# Varying a minibinder against RNA 2',3'-cyclic phosphodiesterase

The target was RNA 2',3'-cyclic phosphodiesterase from Burkholderiales.

Target sequence: MEGVPSTRLFLALWPDPAIRHALRERRDAWDWPRGASPVHTDKLHLTLHFLGEIPSERLPELRRGFQVPFTPFTLSIGVPKLWPHGIAVLEPHEEPPELLDLHAKLSAALLALGLQPEARKYRPHVTLARRANNAAVPAQAPPLVWKIDGYALVESKPGDGGGYTVIQQY

Starting minibinder: QDEDEFWKNFDRFLRLFKRLRRTLSRREIFEILERIFGPEVFRDLFRFFEQYFMFDGDEEEFLEYLDNQ

Predicted starting complex, target first:
């Protein structure tokens, strides 16, 4: 598939403006060390599945294939953590069964499309910064209450001024 | 348990990538890494690598990160 047009894709919980503002404030509460790369406000999200490079001709098939049964839920998120290799994140206080069910249904949809989900345990989080080695983890603030009414298929465009574009809402 | 093994494998993945990039293309490197780790483990390592180290496309900062590990 090398040399064919491709699109970099992921499935995510996509913040509305109020949640995005709140996530930005949580990101900005850190005292980032020199060299850290905080995630731009417009890129803040909670990944369900990272798909990588997909042939662009498959987009219509994928858009249809990711329509799975969905139960709305509330996510309580706000636990700051520093993962190995300088990945600063905000984790849920607990993992709602509805979130894990959505992730599992999307894993099955990936398999039905001939794509392979990650084998490792799903660990929901919002990435706040990269290259944040040795950052001091801030005190935990009260949980951010995020109402989840859907999920999105998102395109990532690389390069100068690159960004994320929601190409399908579910 | 599985988390500790993932990080050990990822540390090794990064060290090998840094060494091999001196003489090989990215395609060649990833083919070798897939043979070393097997397809299932490689997939998880590569997804993490893509998502956290190549996702914004800042190759110079990525290479500097590798040099400091």
């Amino acid at each position: 598939m090398e040399g064919v047009p491709s699109t970099r894709l992921f499935l995510a919980l996509w913040p509305d403006p109020a949640i995005r503002h709140a996530l930005r404030e949580r990101r900005d509460a850190w005292d980032w060390p020199r060299g850290a790369s905080p995630v731009h406000t417009d890129k803040l999200h909670l990944t369900l599945h990272f798909l990588g490079e997909i042939p662009s001709e498959r987009l219509p098939e994928l858009r249809r294939g990711f329509q799975v049964p969905f139960t709305p839920f509330t996510l309580s998120i706000g636990v700051p953590k520093l993962w190995p290799h300088g990945i600063a994140v905000l984790e849920p206080h607990e993992e709602p069964p509805e979130l894990l069910d959505l992730h599992a249904k999307l894993s099955a949809a990936l398999l039905a499309l001939g794509l392979q989900p990650e084998a490792r345990k799903y660990r929901p989080h919002v990435t706040l910064a990269r290259r944040a080695n040795n950052a001091a983890v801030p005190a935990q603030a009260p949980p951010l209450v995020w109402k989840i009414d859907g999920y999105a298929l998102v395109e990532s465009k690389p390069g100068d001024g690159g960004g994320y574009t929601v190409i399908q809402q579910y | 348990q599985d988390e500790d093994e993932f990080w050990k494998n990822f540390d090794r993945f990064l060290r090998l990538f840094k060494r091999l990039r001196r003489t090989l293309s990215r395609r060649e490197i990833f083919e070798i890494l897939e043979r070393i780790f097997g397809p299932e483990v490689f997939r998880d390592l590569f997804r993490f690598f893509e998502q956290y180290f190549m996702f914004d496309g800042d190759e110079e900062e990525f290479l500097e990160y590798l040099d400091n590990q």

All structures and binding outcomes here were predicted by computer, not measured in experiments.

## E3D and F55Y

The binder's Glu3 formed salt bridges with the target's Arg120 and Arg123, while its loop residue Phe55 lay against the target's Arg8, Phe10, Phe50, Ser156 and Tyr164. This variant scored level with the start, which remained the working design. Asp3 kept only the Arg123 bridge, and Tyr55 leaned on the target's Arg130 instead, suggesting that the original packing was dispensable.

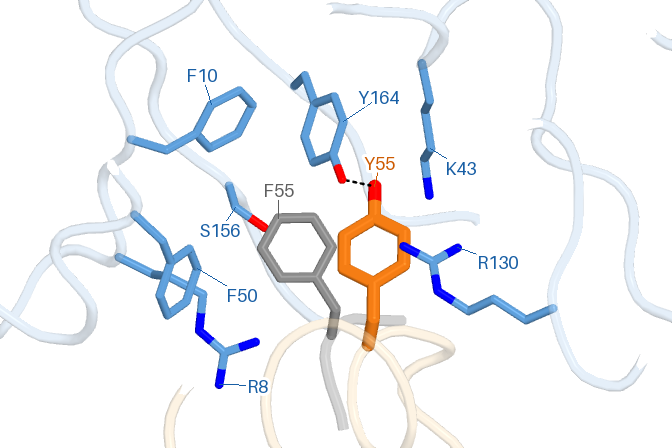
F55Y (old side chain gray, new orange) is shown with target residues in blue, including Arg8, Phe50, Arg130 and Tyr164. The close-ups each come from a single predicted structure, whose polar contacts are dashed; only those that persist from model to model count as bonds in the text.

## F6Q and E50T

Phe6, in the binder's first helix, rested on the target's Arg120, and Glu50, in the third helix, on the target's Phe50. The pair scored far below the working design and was dropped. No reliable pose emerged. Losing an aromatic ring beside arginine may have hurt, but either replacement could have been responsible.

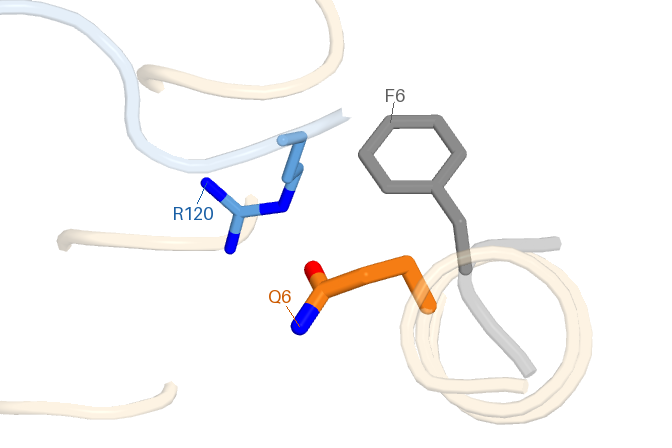
F6Q is shown with the target's Arg120.

## F6L and F53W

Here Phe6 gave up its ring again, and Phe53, which touched the target's His85 from the third helix, grew larger. The variant fell far below the working design, with no dependable pose. Leucine preserved hydrophobicity, so perhaps shape mattered at position 6, or tryptophan was too bulky at 53.

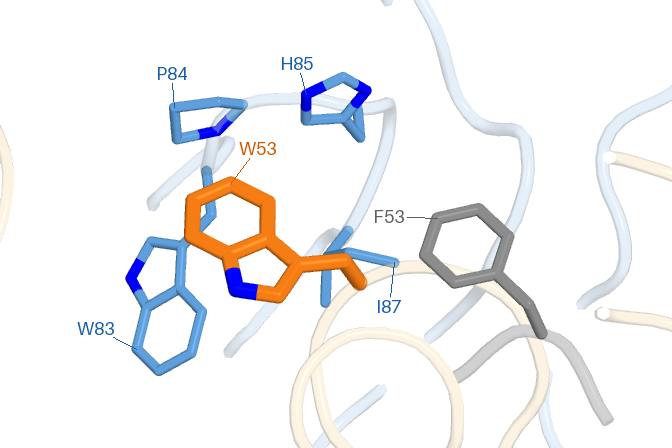
F53W is shown near the target's Trp83, Pro84, His85 and Ile87, with the variant overlaid on the earlier pose.

## F6E and E40D

An acid replaced Phe6 beside the target's Arg120, and the binder's Glu40, which touched the target's Ala119, was shortened. The result scored below the working design and was discarded. Glu6 paired with the target's Arg123, but Asp40 found no stable partner and the binder's Glu3 lost its Arg120 bridge. The new charge pair apparently could not cover the losses.

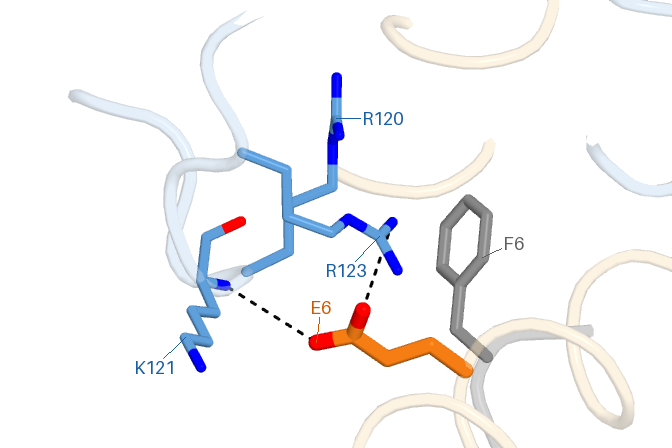
F6E is shown with the target's Arg120, Lys121 and Arg123.

## E3S and D56E

Both binder residues had formed salt bridges, Glu3 with the target's Arg120 and Arg123, and Asp56, in a loop, with its Lys43 and Arg130. The variant roughly tied with the working design, which stayed in place. Ser3 only grazed Arg123. Glu56 kept the Lys43 bridge and hydrogen-bonded to the target's Tyr164, possibly offsetting the lost bridges.

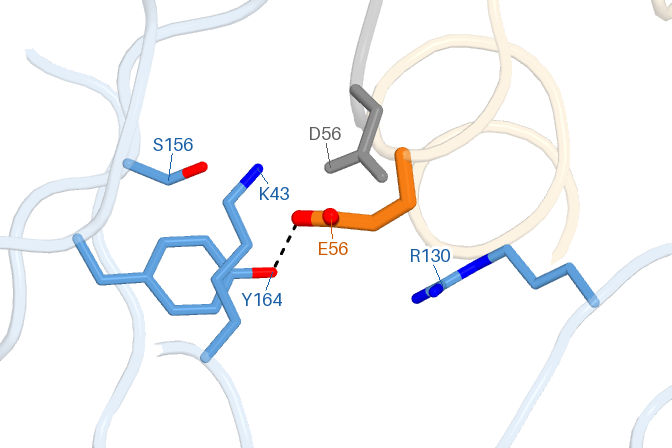
D56E is shown with the target's Lys43, Arg130, Ser156 and Tyr164.

## E3Y and R43N

Tyrosine took over from the arginine-bound Glu3, and asparagine from the binder's Arg43, which lay against the target's Gln116. They scored about even with the working design and were not kept. Tyr3 rested on the target's Arg123, while Asn43 merely brushed the loop around Gln116. Neither original charge seemed essential.

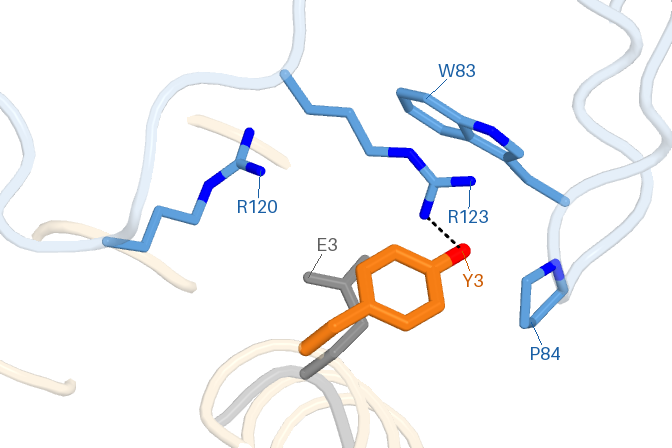
E3Y is shown with the target's Trp83, Pro84, Arg120 and Arg123.

## D44W and R47A

In the third helix, Asp44 hydrogen-bonded to the backbone of the target's Ala119 and Arg120, despite sitting near the like-charged Glu118. The binder's Arg47 touched the target's Phe50 and Glu118 and bonded to its Leu51 backbone. Replacing both put the variant below the working design. Trp44 spread along the target's loop from Gln116 to Ala119, and Ala47 scarcely reached Phe50. The lost hydrogen bonds probably outweighed any relief from repulsion.

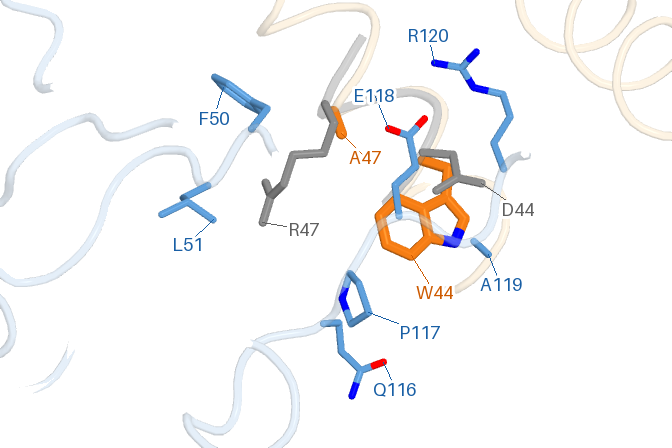
D44W and R47A are shown with the target's Phe50, Leu51 and Gln116 through Arg120.

## F10I and F55P

The binder's Phe10 touched the target's His85 from the first helix, and Phe55 occupied the patch around the target's Arg8 and Tyr164. This variant scored above the working design and replaced it. Ile10 still touched His85, and Pro55 met the target's Arg130. The backbones of binder residues 50, 54 and 55 now hydrogen-bonded to Arg8. Proline may have shaped the loop to offer carbonyl oxygens to that arginine, though its effect was not separated from Ile10's.

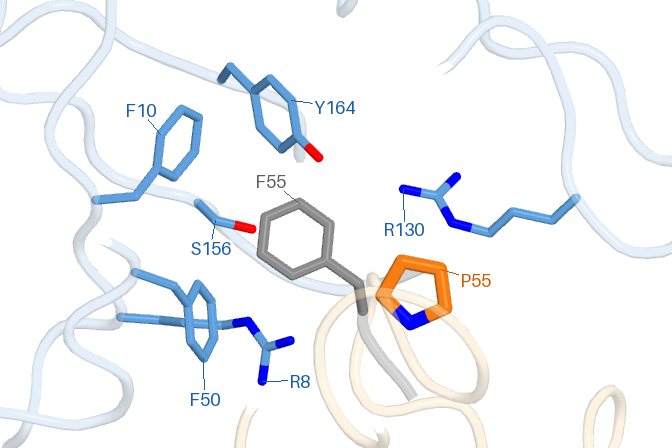
F55P is shown with target residues including Arg8, Phe50, Arg130 and Tyr164.

## E3S and F53Q

Glu3 now bridged only to the target's Arg123, and Phe53 still lay against the target's His85. The variant came in below the working design and was set aside. Both new side chains made only glancing contact. Because E3S had been tolerated in another pairing, losing the ring at 53 was the likelier cause.

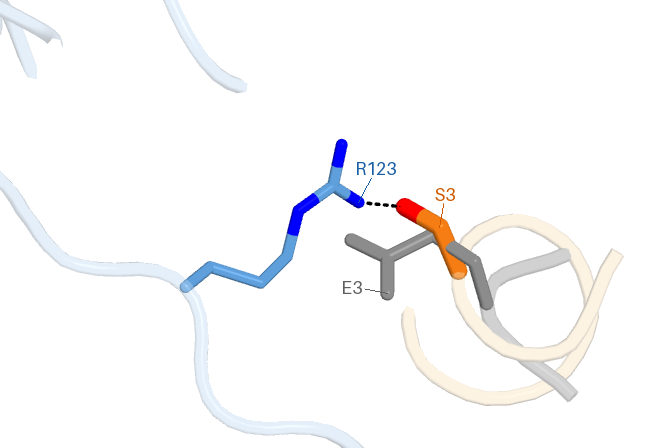
E3S is shown with the target's Arg123.

## R47H and P55I

Arg47 touched the target's Phe50 and Glu118 and now bonded to its Gln116 backbone, while Pro55 contacted its Arg8 and Arg130. The variant scored on a par with the working design, so nothing was carried forward. His47 hydrogen-bonded to Glu118, and Ile55 traded the proline's contacts for packing against the target's Tyr164. Gains and losses may have cancelled.

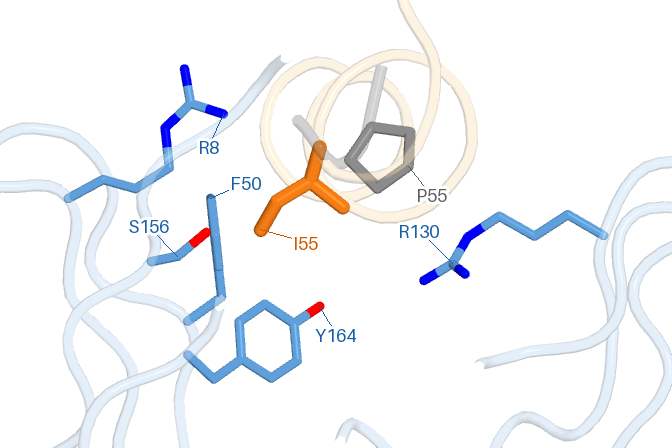
P55I is shown with the target's Arg8, Phe50, Arg130, Ser156 and Tyr164.

## E40G and R43E

Early in the third helix, Glu40 just skimmed the target's Ala119, and Arg43 rested on its Gln116. These replacements scored below the working design and were dropped. Neither new residue held a contact, and the binder's Pro55 lost its bond to the target's Arg8. Glycine may have loosened the helix, or another acid may have been unwelcome near the target's Glu118.

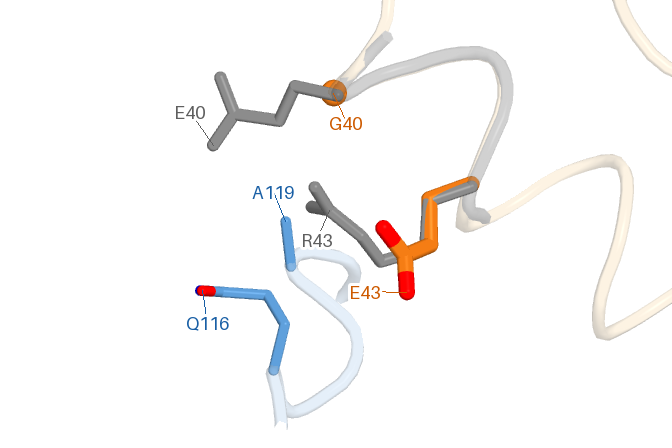
R43E and E40G are shown with the target's Gln116 and Ala119.

## Q51E and F53P

The binder's Gln51 touched the target's Phe50 and hydrogen-bonded to its Glu118 and, through the backbone, Arg130. Phe53 sat against the target's His85. The variant landed far below the working design and gave no trustworthy pose. Proline could have distorted the helix as well as removing a ring, and Glu51 could have repelled Glu118.

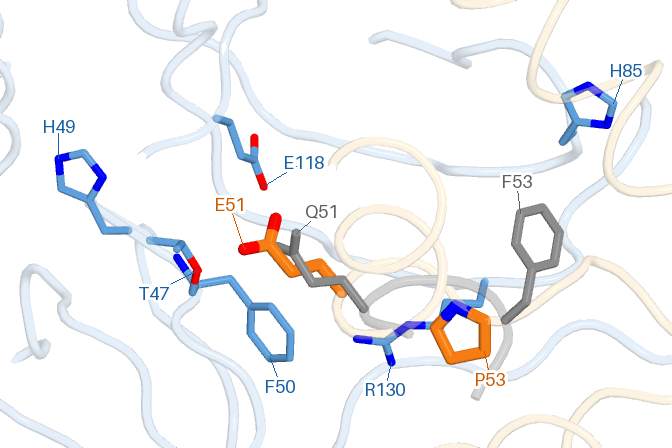
Q51E and F53P are overlaid on the earlier pose, near target residues including Phe50, His85, Glu118 and Arg130.

## L14I and F48L

Leu14 touched the target's His85 from the first helix, and Phe48 touched its Ile87 from the third. Though chemically mild, the replacements scored far below the working design. Ile14 nearly lost His85, Leu48 shifted to the target's Glu118 and Arg120, and the binder's Asp44 lost its bond to the Arg120 backbone. Altered helix packing was plausible, but the contacts did not fully explain so large a drop.

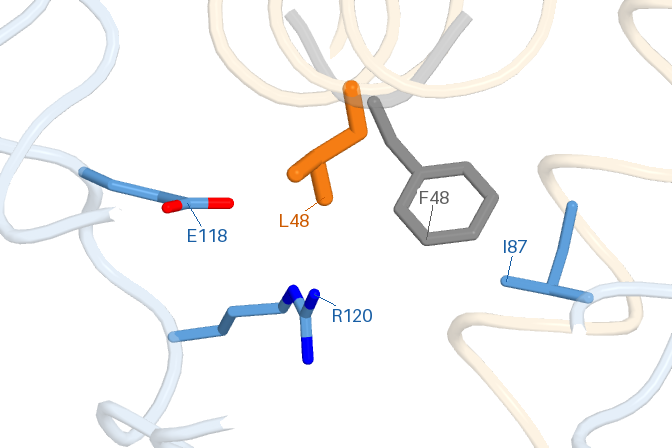
F48L is shown with the target's Ile87, Glu118 and Arg120.

## R47N and Y52E

Arg47 still lay across the target's Phe50 and Glu118. Tyr52, also in the third helix, touched the target's Ile87 and Thr127 and hydrogen-bonded to its His125. Scoring above the working design, this variant took its place. Asn47 hydrogen-bonded to Glu118, while Glu52 kept the packing, bonded to Thr127 and formed a salt bridge with the target's Arg130. That bridge was an appealing explanation, since His47 had also bonded to Glu118 without a net gain, but neither replacement was tested alone.

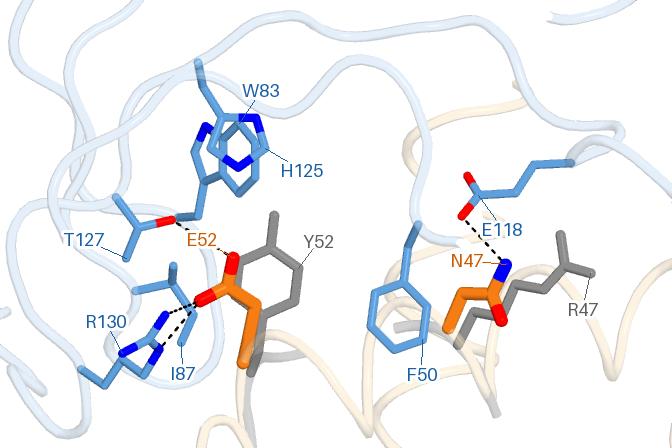
Y52E and R47N are shown with target residues including Phe50, Glu118, Thr127 and Arg130.

## D58T and E64R

Neither the binder's Asp58, in a loop, nor its Glu64, in the fourth helix, had a lasting target contact. The variant scored above the working design and was adopted. Thr58 lightly touched the target's Pro158 and Gly159, and Arg64 lay against its Arg131 despite their like charges. Elsewhere, the binder's Pro55, Glu61 and Tyr65 gained contacts with the target's Arg8, Arg130 and His85, respectively. The benefit may have been indirect, perhaps from less crowding of negative charge within the binder.

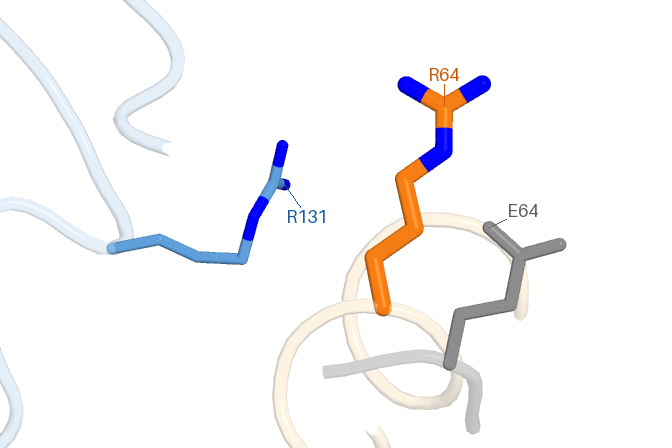
E64R is shown with the target's Arg131.

## N47R and E50R

Asn47 hydrogen-bonded to the target's Glu118, and Glu50 touched the target's Phe50 and now formed a salt bridge with its Arg8. With arginine at both positions, the variant scored far below the working design. Arg47 returned to the target's Gln116 backbone. Arg50 paired with the target's Glu53 but put positive charge beside Arg8. That reversal was the likelier problem, as earlier working designs had carried Arg47.

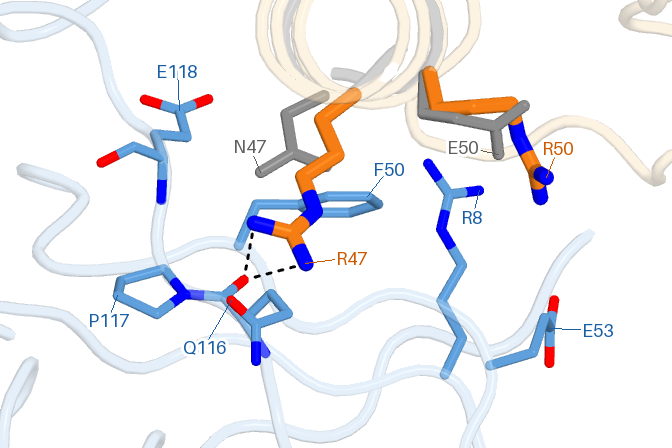
N47R and E50R are shown with target residues including Arg8, Phe50, Glu53 and Glu118.

## What the predictions favored

The best design carried F10I, R47N, Y52E, F55P, D58T and E64R. It scored far above the start, with a confidently predicted interface.

Final sequence: QDEDEFWKNIDRFLRLFKRLRRTLSRREIFEILERIFGPEVFRDLFNFFEQEFMPDGTEEEFLRYLDNQ

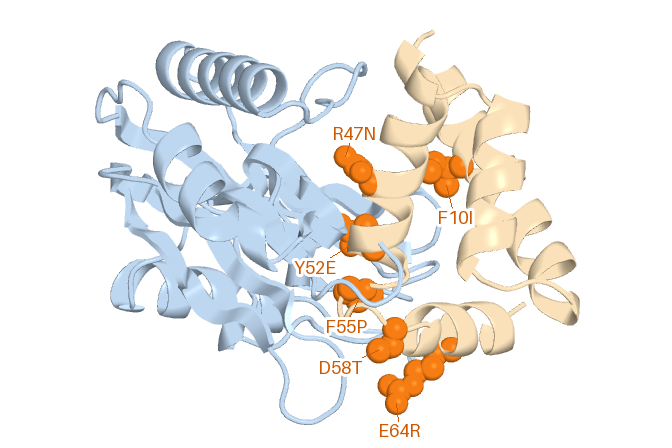
The final complex is shown with the target in pale blue, the binder in pale orange and the changed side chains as orange spheres.

The predictions favored a binder whose third helix and following loop met the target's basic residues with acids and backbone oxygens: Glu50 and the backbone around Pro55 at Arg8, Glu52 at Arg130, and Asp56 at Lys43. In the fourth helix, the binder's Glu61 paired with the target's Arg131. Polar side chains suited the target's loop from Glu118 to Arg120, where Asp44 and Asn47 made hydrogen bonds.

Hydrophobic contacts carried much of the rest, with the binder's Phe6 on the target's Arg120, Phe48 on Trp83, and Leu14 and Phe53 on His85. Every variant that altered one of these four scored lower, although always with a second replacement present. Binder positions 3 and 55 were more forgiving. The predictions argued against reshaping those hydrophobic contacts, shortening Glu40, stripping hydrogen bonds from positions 44 and 47, putting proline in the third helix, or placing positive charge beside the target's Arg8.